# Designing a nanobody against a hemerythrin domain-containing protein

The target is a hemerythrin domain-containing protein from Candidatus Sysuiplasma superficiale.

Target sequence: MIVSEEKMKDEHRKMEADLRELRNRISDGGDVLGLLSELEERLKNHIYVEEEILFPSLTDEEENRIARGFEYEHAAILTLVDKIHRGISEGDMALALKKTESTLRLFSQHSRREEMTAYRSWTERTAGSGAKTERSFAGSLPKDWKCRFFRDRGA

Starting nanobody sequence: QVQLVETGGGLVQPGGSLKLSCAASGSISDDDLMGWYRQAPGKQRELVATMMLGGLIYSEDSVKGRFTISRDNAKNTVYLQMNSLKPEDTAVYYCNAQIFDYDGGDYWGQGTQVTVSS

Predicted complex (target, then binder):
């Protein structure tokens, strides 16, 4: 699979749309579990591509410092998603709604910053051709997979 | 609407310590991020440390082991304990809050000068 800046931005828009739809279903009493599961899987695969394919190709010191901040934000986003799961599993739909709104806001701010900084730098480095990876955005990750922040900080 | 009030900056000798405080006057939830950035002359503002309420903490590698971020949940206040200060820590330190509620936003304090000089 070829991963390009365009595909990564499309992934951001899709996950934003899914978060808005999740918010609507939580508010209106719709079916939330299937959507949340699909969104979480897509989010984790997207983060994998960023942290394992995109960010390592950045060689500038300032870009690397910015990428480390994005890795922290990935951990924060995943923590919020876990809180959505908790709210739903406990039947606390007010909590689930609040955490979904927090996730949408953080994710949207985070993804715009990635697009303006890391993605632009990566596109220039690859001359717009993108990168090859065997990872798909809908593939399964290992059950014990963790984003870099949790792997590095949890050791 | 959130206002951030910073205190604790000043002039200190190399090897000294300072404790910065940032109190938020608005509604802050356990998901919101509060932390510290710094900007040295001629450089871009850089993240120093940040935390989510409940303990998800990030510190920049250059300050790890010397700076500790903490939070008093009852007072909506975040602290930066700065130990073993070096001349390269000289900067304006800015409090930042990222508030994710409906009327939220990205809020900054006015900044406090930290000068490490012999």
């Amino acid at each position: 699979m070829i991963v390009s800046e365009e595909k990564m931005k499309d992934e951001h828009r899709k996950m934003e749309a899914d978060l808005r739809e999740l918010r609507n279903r939580i508010s209106d009493g719709g079916d939330v579990l299937g959507l949340l599961s699909e969104l979480e899987e897509r989010l984790k695969n997207h983060i994998y591509v960023e942290e394992e394919i995109l960010f390592p190709s950045l060689t500038d010191e300032e870009e690397n410092r910015i990428a480390r901040g994005f890795e922290y934000e990935h951990a924060a986003i995943l923590t919020l998603v876990d809180k959505i799961h908790r709210g739903i599993s406990e039947g606390d739909m007010a909590l689930a709604l609040k955490k979904t709104e927090s996730t949408l806001r953080l994710f949207s701010q985070h993804s715009r910053r990635e697009e303006m900084t890391a993605y632009r730098s990566w596109t220039e480095r690859t001359a717009g051709s993108g990168a090859k990876t065997e990872r798909s955005f809908a593939g399964s990750l290992p059950k014990d997979w963790k984003c870099r922040f949790f792997r590095d900080r949890g050791a | 609407q959130v206002q951030l009030v910073e205190t604790g900056g000043g002039l200190v000798q190399p090897g000294g310590s300072l404790k910065l405080s940032c109190a938020a006057s608005g509604s802050i939830s356990d998901d919101d991020l509060m932390g510290w950035y710094r900007q040295a002359p001629g450089k871009q503002r850089e993240l120093v440390a940040t935390m989510m309420l409940g303990g998800l903490i990030y510190s920049e590698d250059s300050v790890k082991g010397r700076f500790t971020i903490s939070r008093d949940n009852a007072k909506n206040t975040v602290y930066l304990q700065m130990n073993s200060l070096k001349p390269e820590d000289t900067a304006v330190y800015y409090c930042n809050a990222q508030i994710f509620d409906y009327d939220g936003g990205d809020y900054w304090g006015q900044g406090t000068q930290v000068t490490v000089s012999s």

All structures and binding outcomes here are computed predictions, and none has been measured.

## 1. L56I

In the binder's CDR2, L56 rests against target Y72, A75, A76, F149 and F150, with a backbone hydrogen bond to Y72. How does its isomer, isoleucine, compare?

Predicted affinity falls, so the starting sequence remains the reference, the best design so far. I56 loses the hydrogen bond and the F150 contact. Branching closer to the backbone probably fits this hydrophobic patch less well.

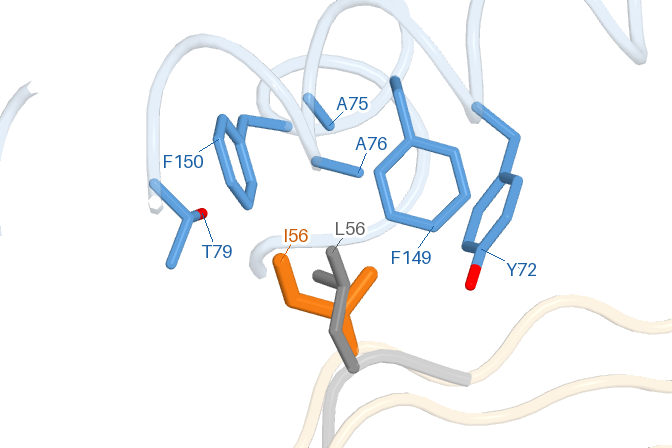
L56I beside target Y72, A75, A76, F149 and F150, with the old side chain gray, the new one orange and target residues blue. Only one of the repeated predictions is pictured each time, with dashes for its possible hydrogen bonds; a bond that most other predictions lack is treated as absent in the text.

## 2. D31T

Binder D31, in CDR1, touches target L80 and K99 and forms salt bridges with K83 and K99. What happens when it becomes threonine?

This design is predicted to bind far worse, and the reference stands. The binder can no longer be placed reliably on the target. A likely cause is the loss of negative charge beside the lysines.

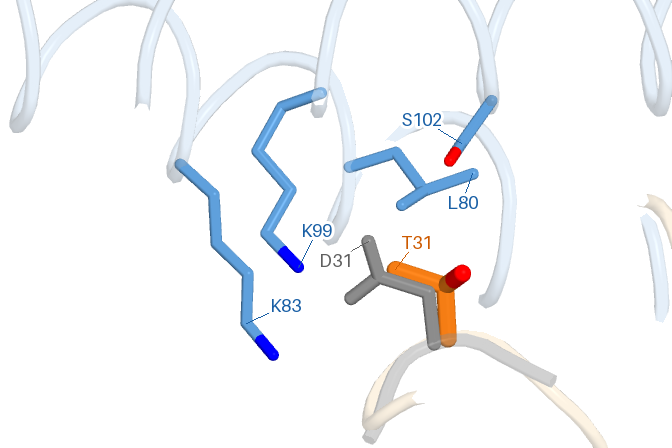
D31T with target L80, K83, K99 and S102.

## 3. L56Y

The target residues around binder L56 include the aromatic Y72, F149 and F150. What does a tyrosine do among them?

The swap is computed to be strongly unfavorable, and L56 stays. No dependable model of the complex emerges, so the new contacts are unknown. The rigid ring may be too large for the space leucine occupies.

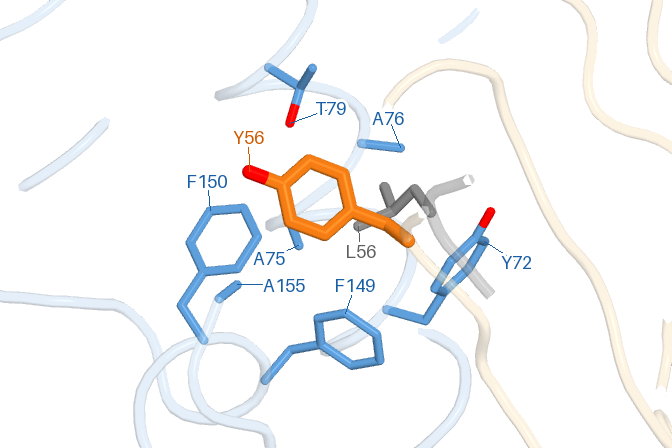
L56Y amid target Y72, A75, A76, F149 and F150.

## 4. S59R

S59, in the binder's CDR2, only grazes target R153. Does a long, positive arginine change anything?

Predicted affinity is about the same, and the reference keeps serine. R59 also just brushes R153, which suggests that this position is too peripheral for the like charges to matter much.

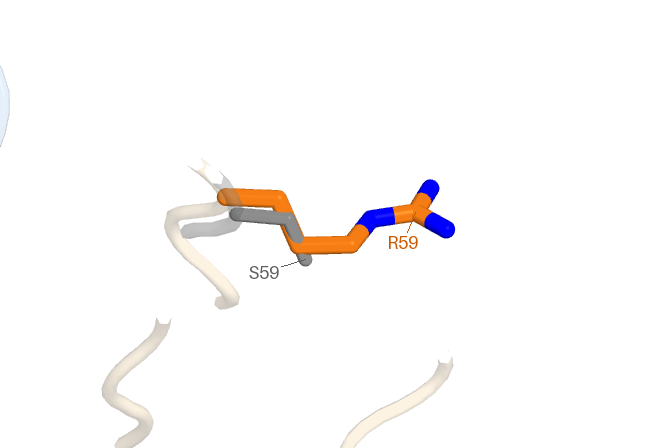
S59R, with no target residue near enough to be drawn.

## 5. S29D

Binder S29, in CDR1, makes only slight contact with target K98. What follows from placing aspartate here?

The swap is computed to be roughly neutral and is not kept. D29 does form a salt bridge with K98, but its benefit may be offset by the cost of drawing the charged groups away from water.

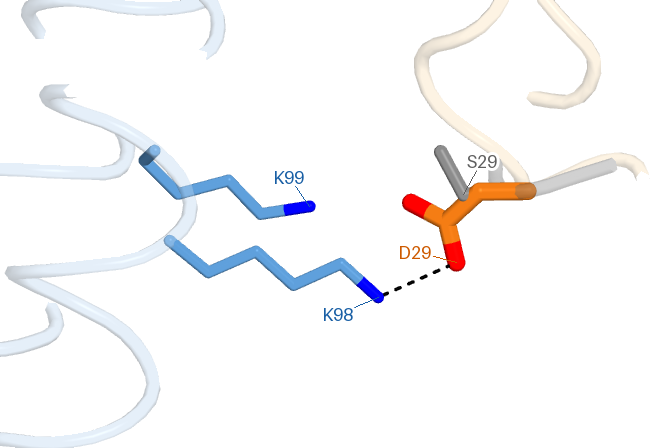
S29D near target K98 and K99.

## 6. D31S

Binder D31 lies against target L80 and pairs with K83 and K99. How does serine, smaller than threonine and unbranched, fare in its place?

Predicted affinity decreases sharply, leaving the reference unchanged. The binder's position again becomes uncertain. Since serine and threonine fare alike, losing the carboxylate is a better explanation than threonine's branching.

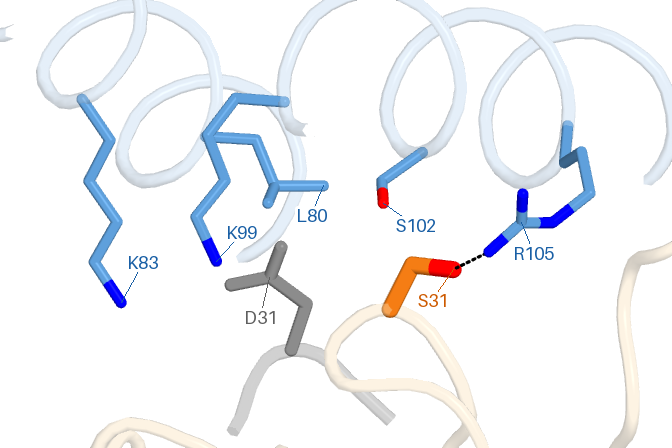
D31S with target L80, K83, K99, S102 and R105.

## 7. L56F and Q98L

Binder L56 sits in the patch around target Y72 and F149, while binder Q98, in CDR3, skims target Q109 and R113. What comes of swapping them for phenylalanine and leucine, respectively?

The pair is predicted to destabilize the complex greatly, and neither swap is kept. The model is too uncertain to show contacts. Crowding by a ring at position 56 would agree with L56Y, but Q98L could also be responsible.

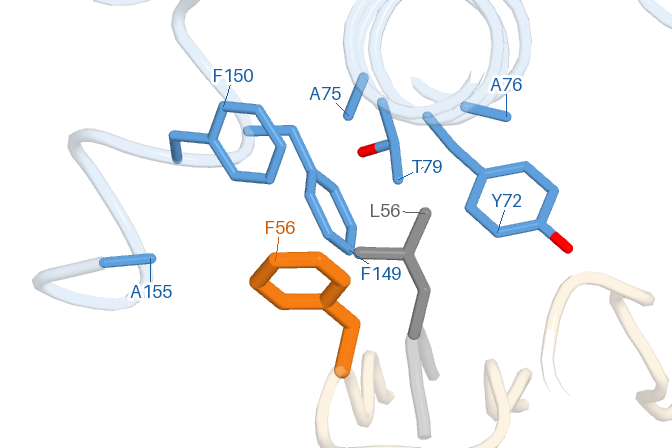
L56F among target Y72, A75, A76, F149 and F150.

## 8. L33R

In the binder's CDR1, L33 leans on target Y72. What is the effect of trading it for a charged arginine?

Predicted affinity rises, and this design becomes the reference. R33 still lies against Y72 and adds a salt bridge with target E73. Arginine probably suits the site because its hydrocarbon stem stands in for leucine while its tip reaches the acid.

Elsewhere, binder M52 gains contact with target Y72, and binder L53 with target A76 and T79. Binder D31 loses its L80 contact and its K83 salt bridge, so that bridge appears dispensable.

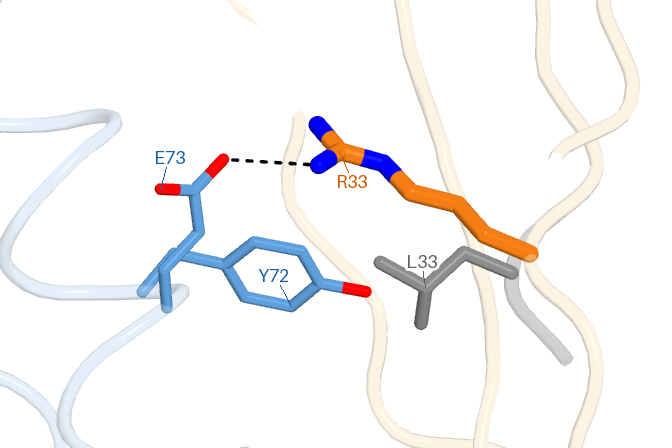
L33R beside target Y72 and E73.

## 9. D103G

Binder D103, in CDR3, has no consistent contact with the target. What if glycine replaces it?

The design is predicted to bind about as well as the reference, which retains D103. G103 makes only glancing contact with target R105. The aspartate side chain seems to contribute little to the interface.

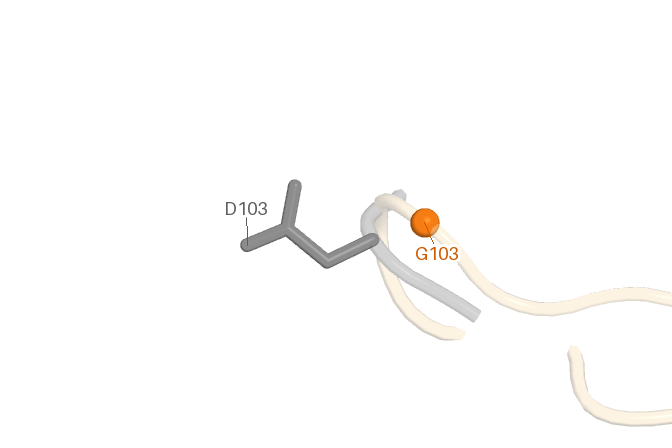
D103G, with no target residue close enough to show.

## 10. G104E

Next along the binder's CDR3, G104 lightly touches target R105. How does a negatively charged glutamate fare near that arginine?

Predicted affinity falls steeply, and G104 stays. No trustworthy bound arrangement is found, so contacts cannot explain the result. The loop may need glycine's small size or backbone freedom more than an opposite charge.

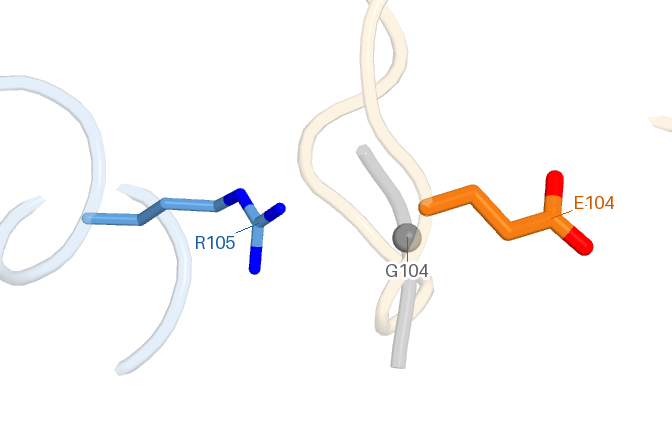
G104E near target R105.

## 11. Y102G

In the current reference, the binder's CDR3 residue Y102 scarcely meets target R105. What does removing its whole side chain do?

The swap is computed to be favorable and joins L33R in the reference. G102 makes a backbone hydrogen bond to R105, as Y102 did in the starting design. That bond needs no ring, and glycine's flexibility may help the loop recover it.

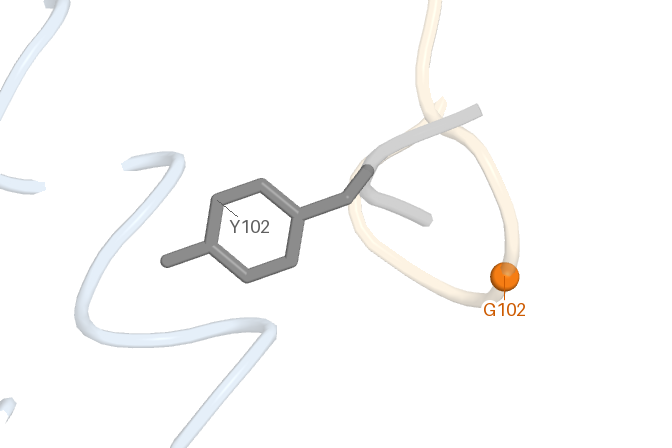
Y102G, with the old binder laid onto the new pose and no target residue near enough to be drawn.

## 12. R33W and L53F

Binder R33 touches target Y72 and pairs with E73, while binder L53, in CDR2, lies along target A76, T79 and L80. What happens with tryptophan at 33 and phenylalanine at 53?

The design is predicted to bind much worse, so both swaps are dropped. W33 contacts target Y72, E73 and L106 without the salt bridge, and F53 adds target K83 to leucine's contacts. Binder D31 gains packing against K99, but binder L56 loses its backbone hydrogen bond to Y72, and binder Y58 loses contact with target R68. The added bulk may displace CDR2, though neither swap can be blamed alone.

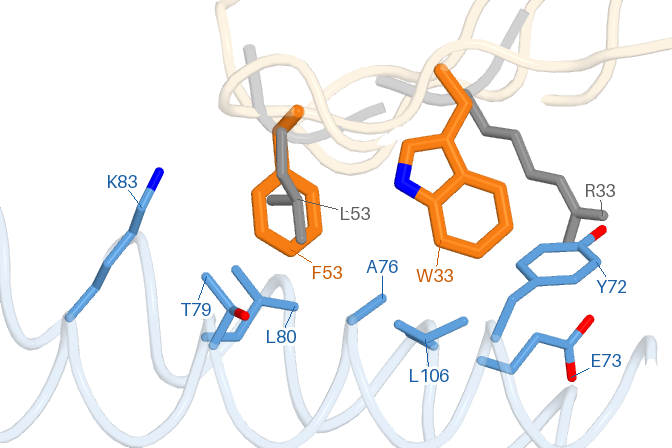
R33W and L53F with target Y72, E73, A76, T79, L80, K83 and L106.

## 13. F100W

Binder F100, in CDR3, nestles against target S102, R105 and L106, with a backbone hydrogen bond to R105. How does tryptophan's larger ring compare?

It is predicted to destabilize the complex severely, and the reference keeps F100. W100 retains the R105 and L106 interactions but loses S102. Binder M52 leaves target Y72 and binder L53 leaves A76 and T79, although binder D31 regains L80 and the K83 salt bridge. The bigger ring plausibly shifts the binder at the expense of CDR2 packing.

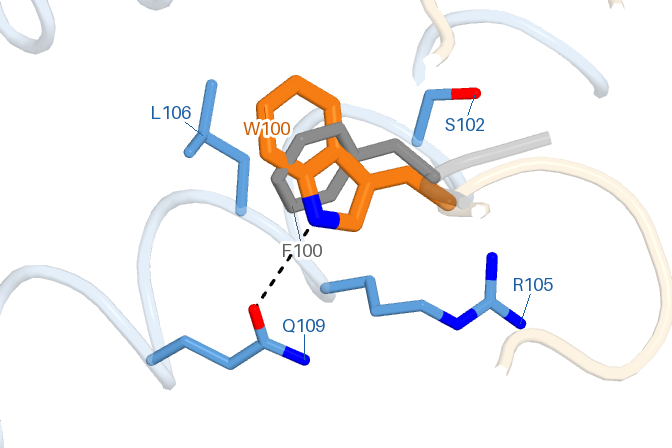
F100W against target S102, R105, L106 and Q109.

## 14. R33F

Binder R33 combines contact with target Y72 and a salt bridge to E73. What does an uncharged phenylalanine do here?

Predicted affinity hardly moves, so R33 stays. F33 gives up the salt bridge and touches target Y72, A76 and L106. Binder D31 gains packing against L80 and K99 and the K83 bridge, while binder M52 parts from Y72 and binder L53 from A76 and T79. These gains and losses appear to balance.

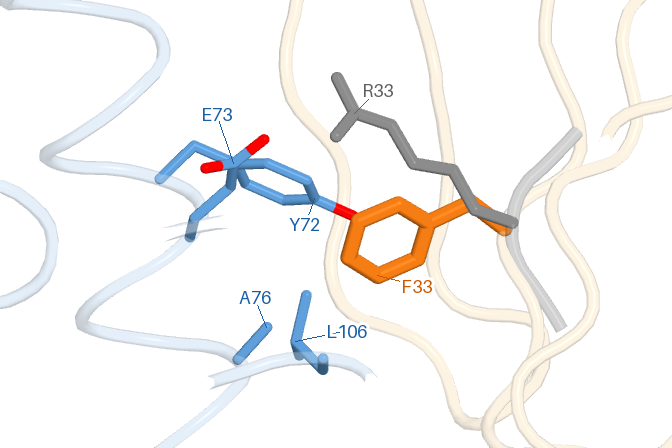
R33F beside target Y72, E73, A76 and L106.

## 15. G55N and D101S

Binder G55, in CDR2, has no lasting target contact, while binder D101, in CDR3, touches target K98 and hydrogen-bonds to S102. What results from asparagine at 55 together with serine at 101?

Predicted affinity increases, and both swaps enter the reference. N55 still has no stable contact, and S101 only brushes target S102 and R105. Binder D31, however, now packs against K99 and S102 and hydrogen-bonds to S102. Removing D101 may let D31 approach without a competing negative charge, but neither swap is tested alone, so the credit cannot be assigned.

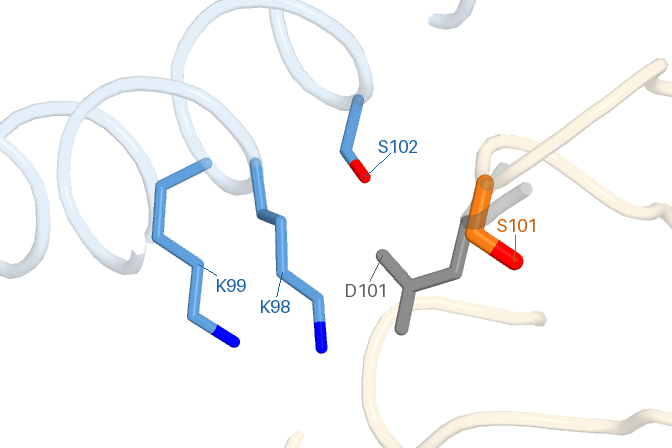
D101S near target K98, K99 and S102.

## The resulting nanobody

Design 15 is the best overall. It carries L33R, G55N, D101S and Y102G and is predicted to bind far better than the start, with a confidently modelled interface.

Final sequence: QVQLVETGGGLVQPGGSLKLSCAASGSISDDDRMGWYRQAPGKQRELVATMMLGNLIYSEDSVKGRFTISRDNAKNTVYLQMNSLKPEDTAVYYCNAQIFSGDGGDYWGQGTQVTVSS

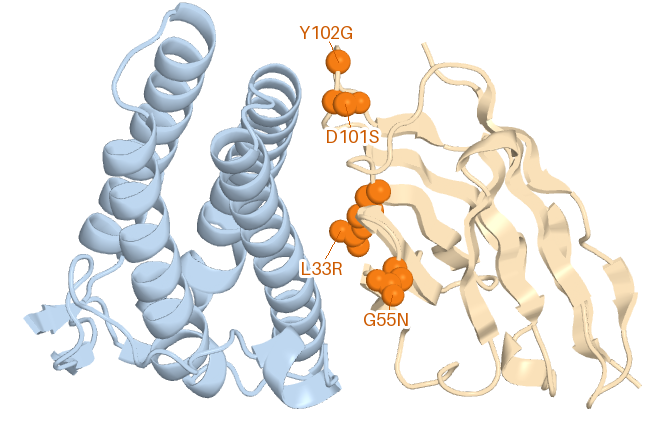
The whole final complex, with the target pale blue, the binder pale orange and the side chains that differ from the start as orange spheres.

## What this target wants from a binder

The predictions favor hydrophobic packing around target Y72 and A76, supplied by binder T50, M52, L53, L56 and Y58. Leucine is the best residue tried at 56. At binder position 33, arginine combines packing with a salt bridge to target E73, and phenylalanine does about as well.

They also favor aspartate at binder position 31, facing target K99 and S102, and phenylalanine at 100, against target S102, R105 and L106. Target R105 is held through backbone hydrogen bonds from binder F100 and G102, and glycine is preferred at both 102 and 104.

The changes to avoid, by these predictions, are small neutral residues at 31, isoleucine or tyrosine at 56, tryptophan at 100, glutamate at 104, and the pairs L56F with Q98L and R33W with L53F. Adding charge at the edge of the interface, at 29 or 59, brings no computed gain.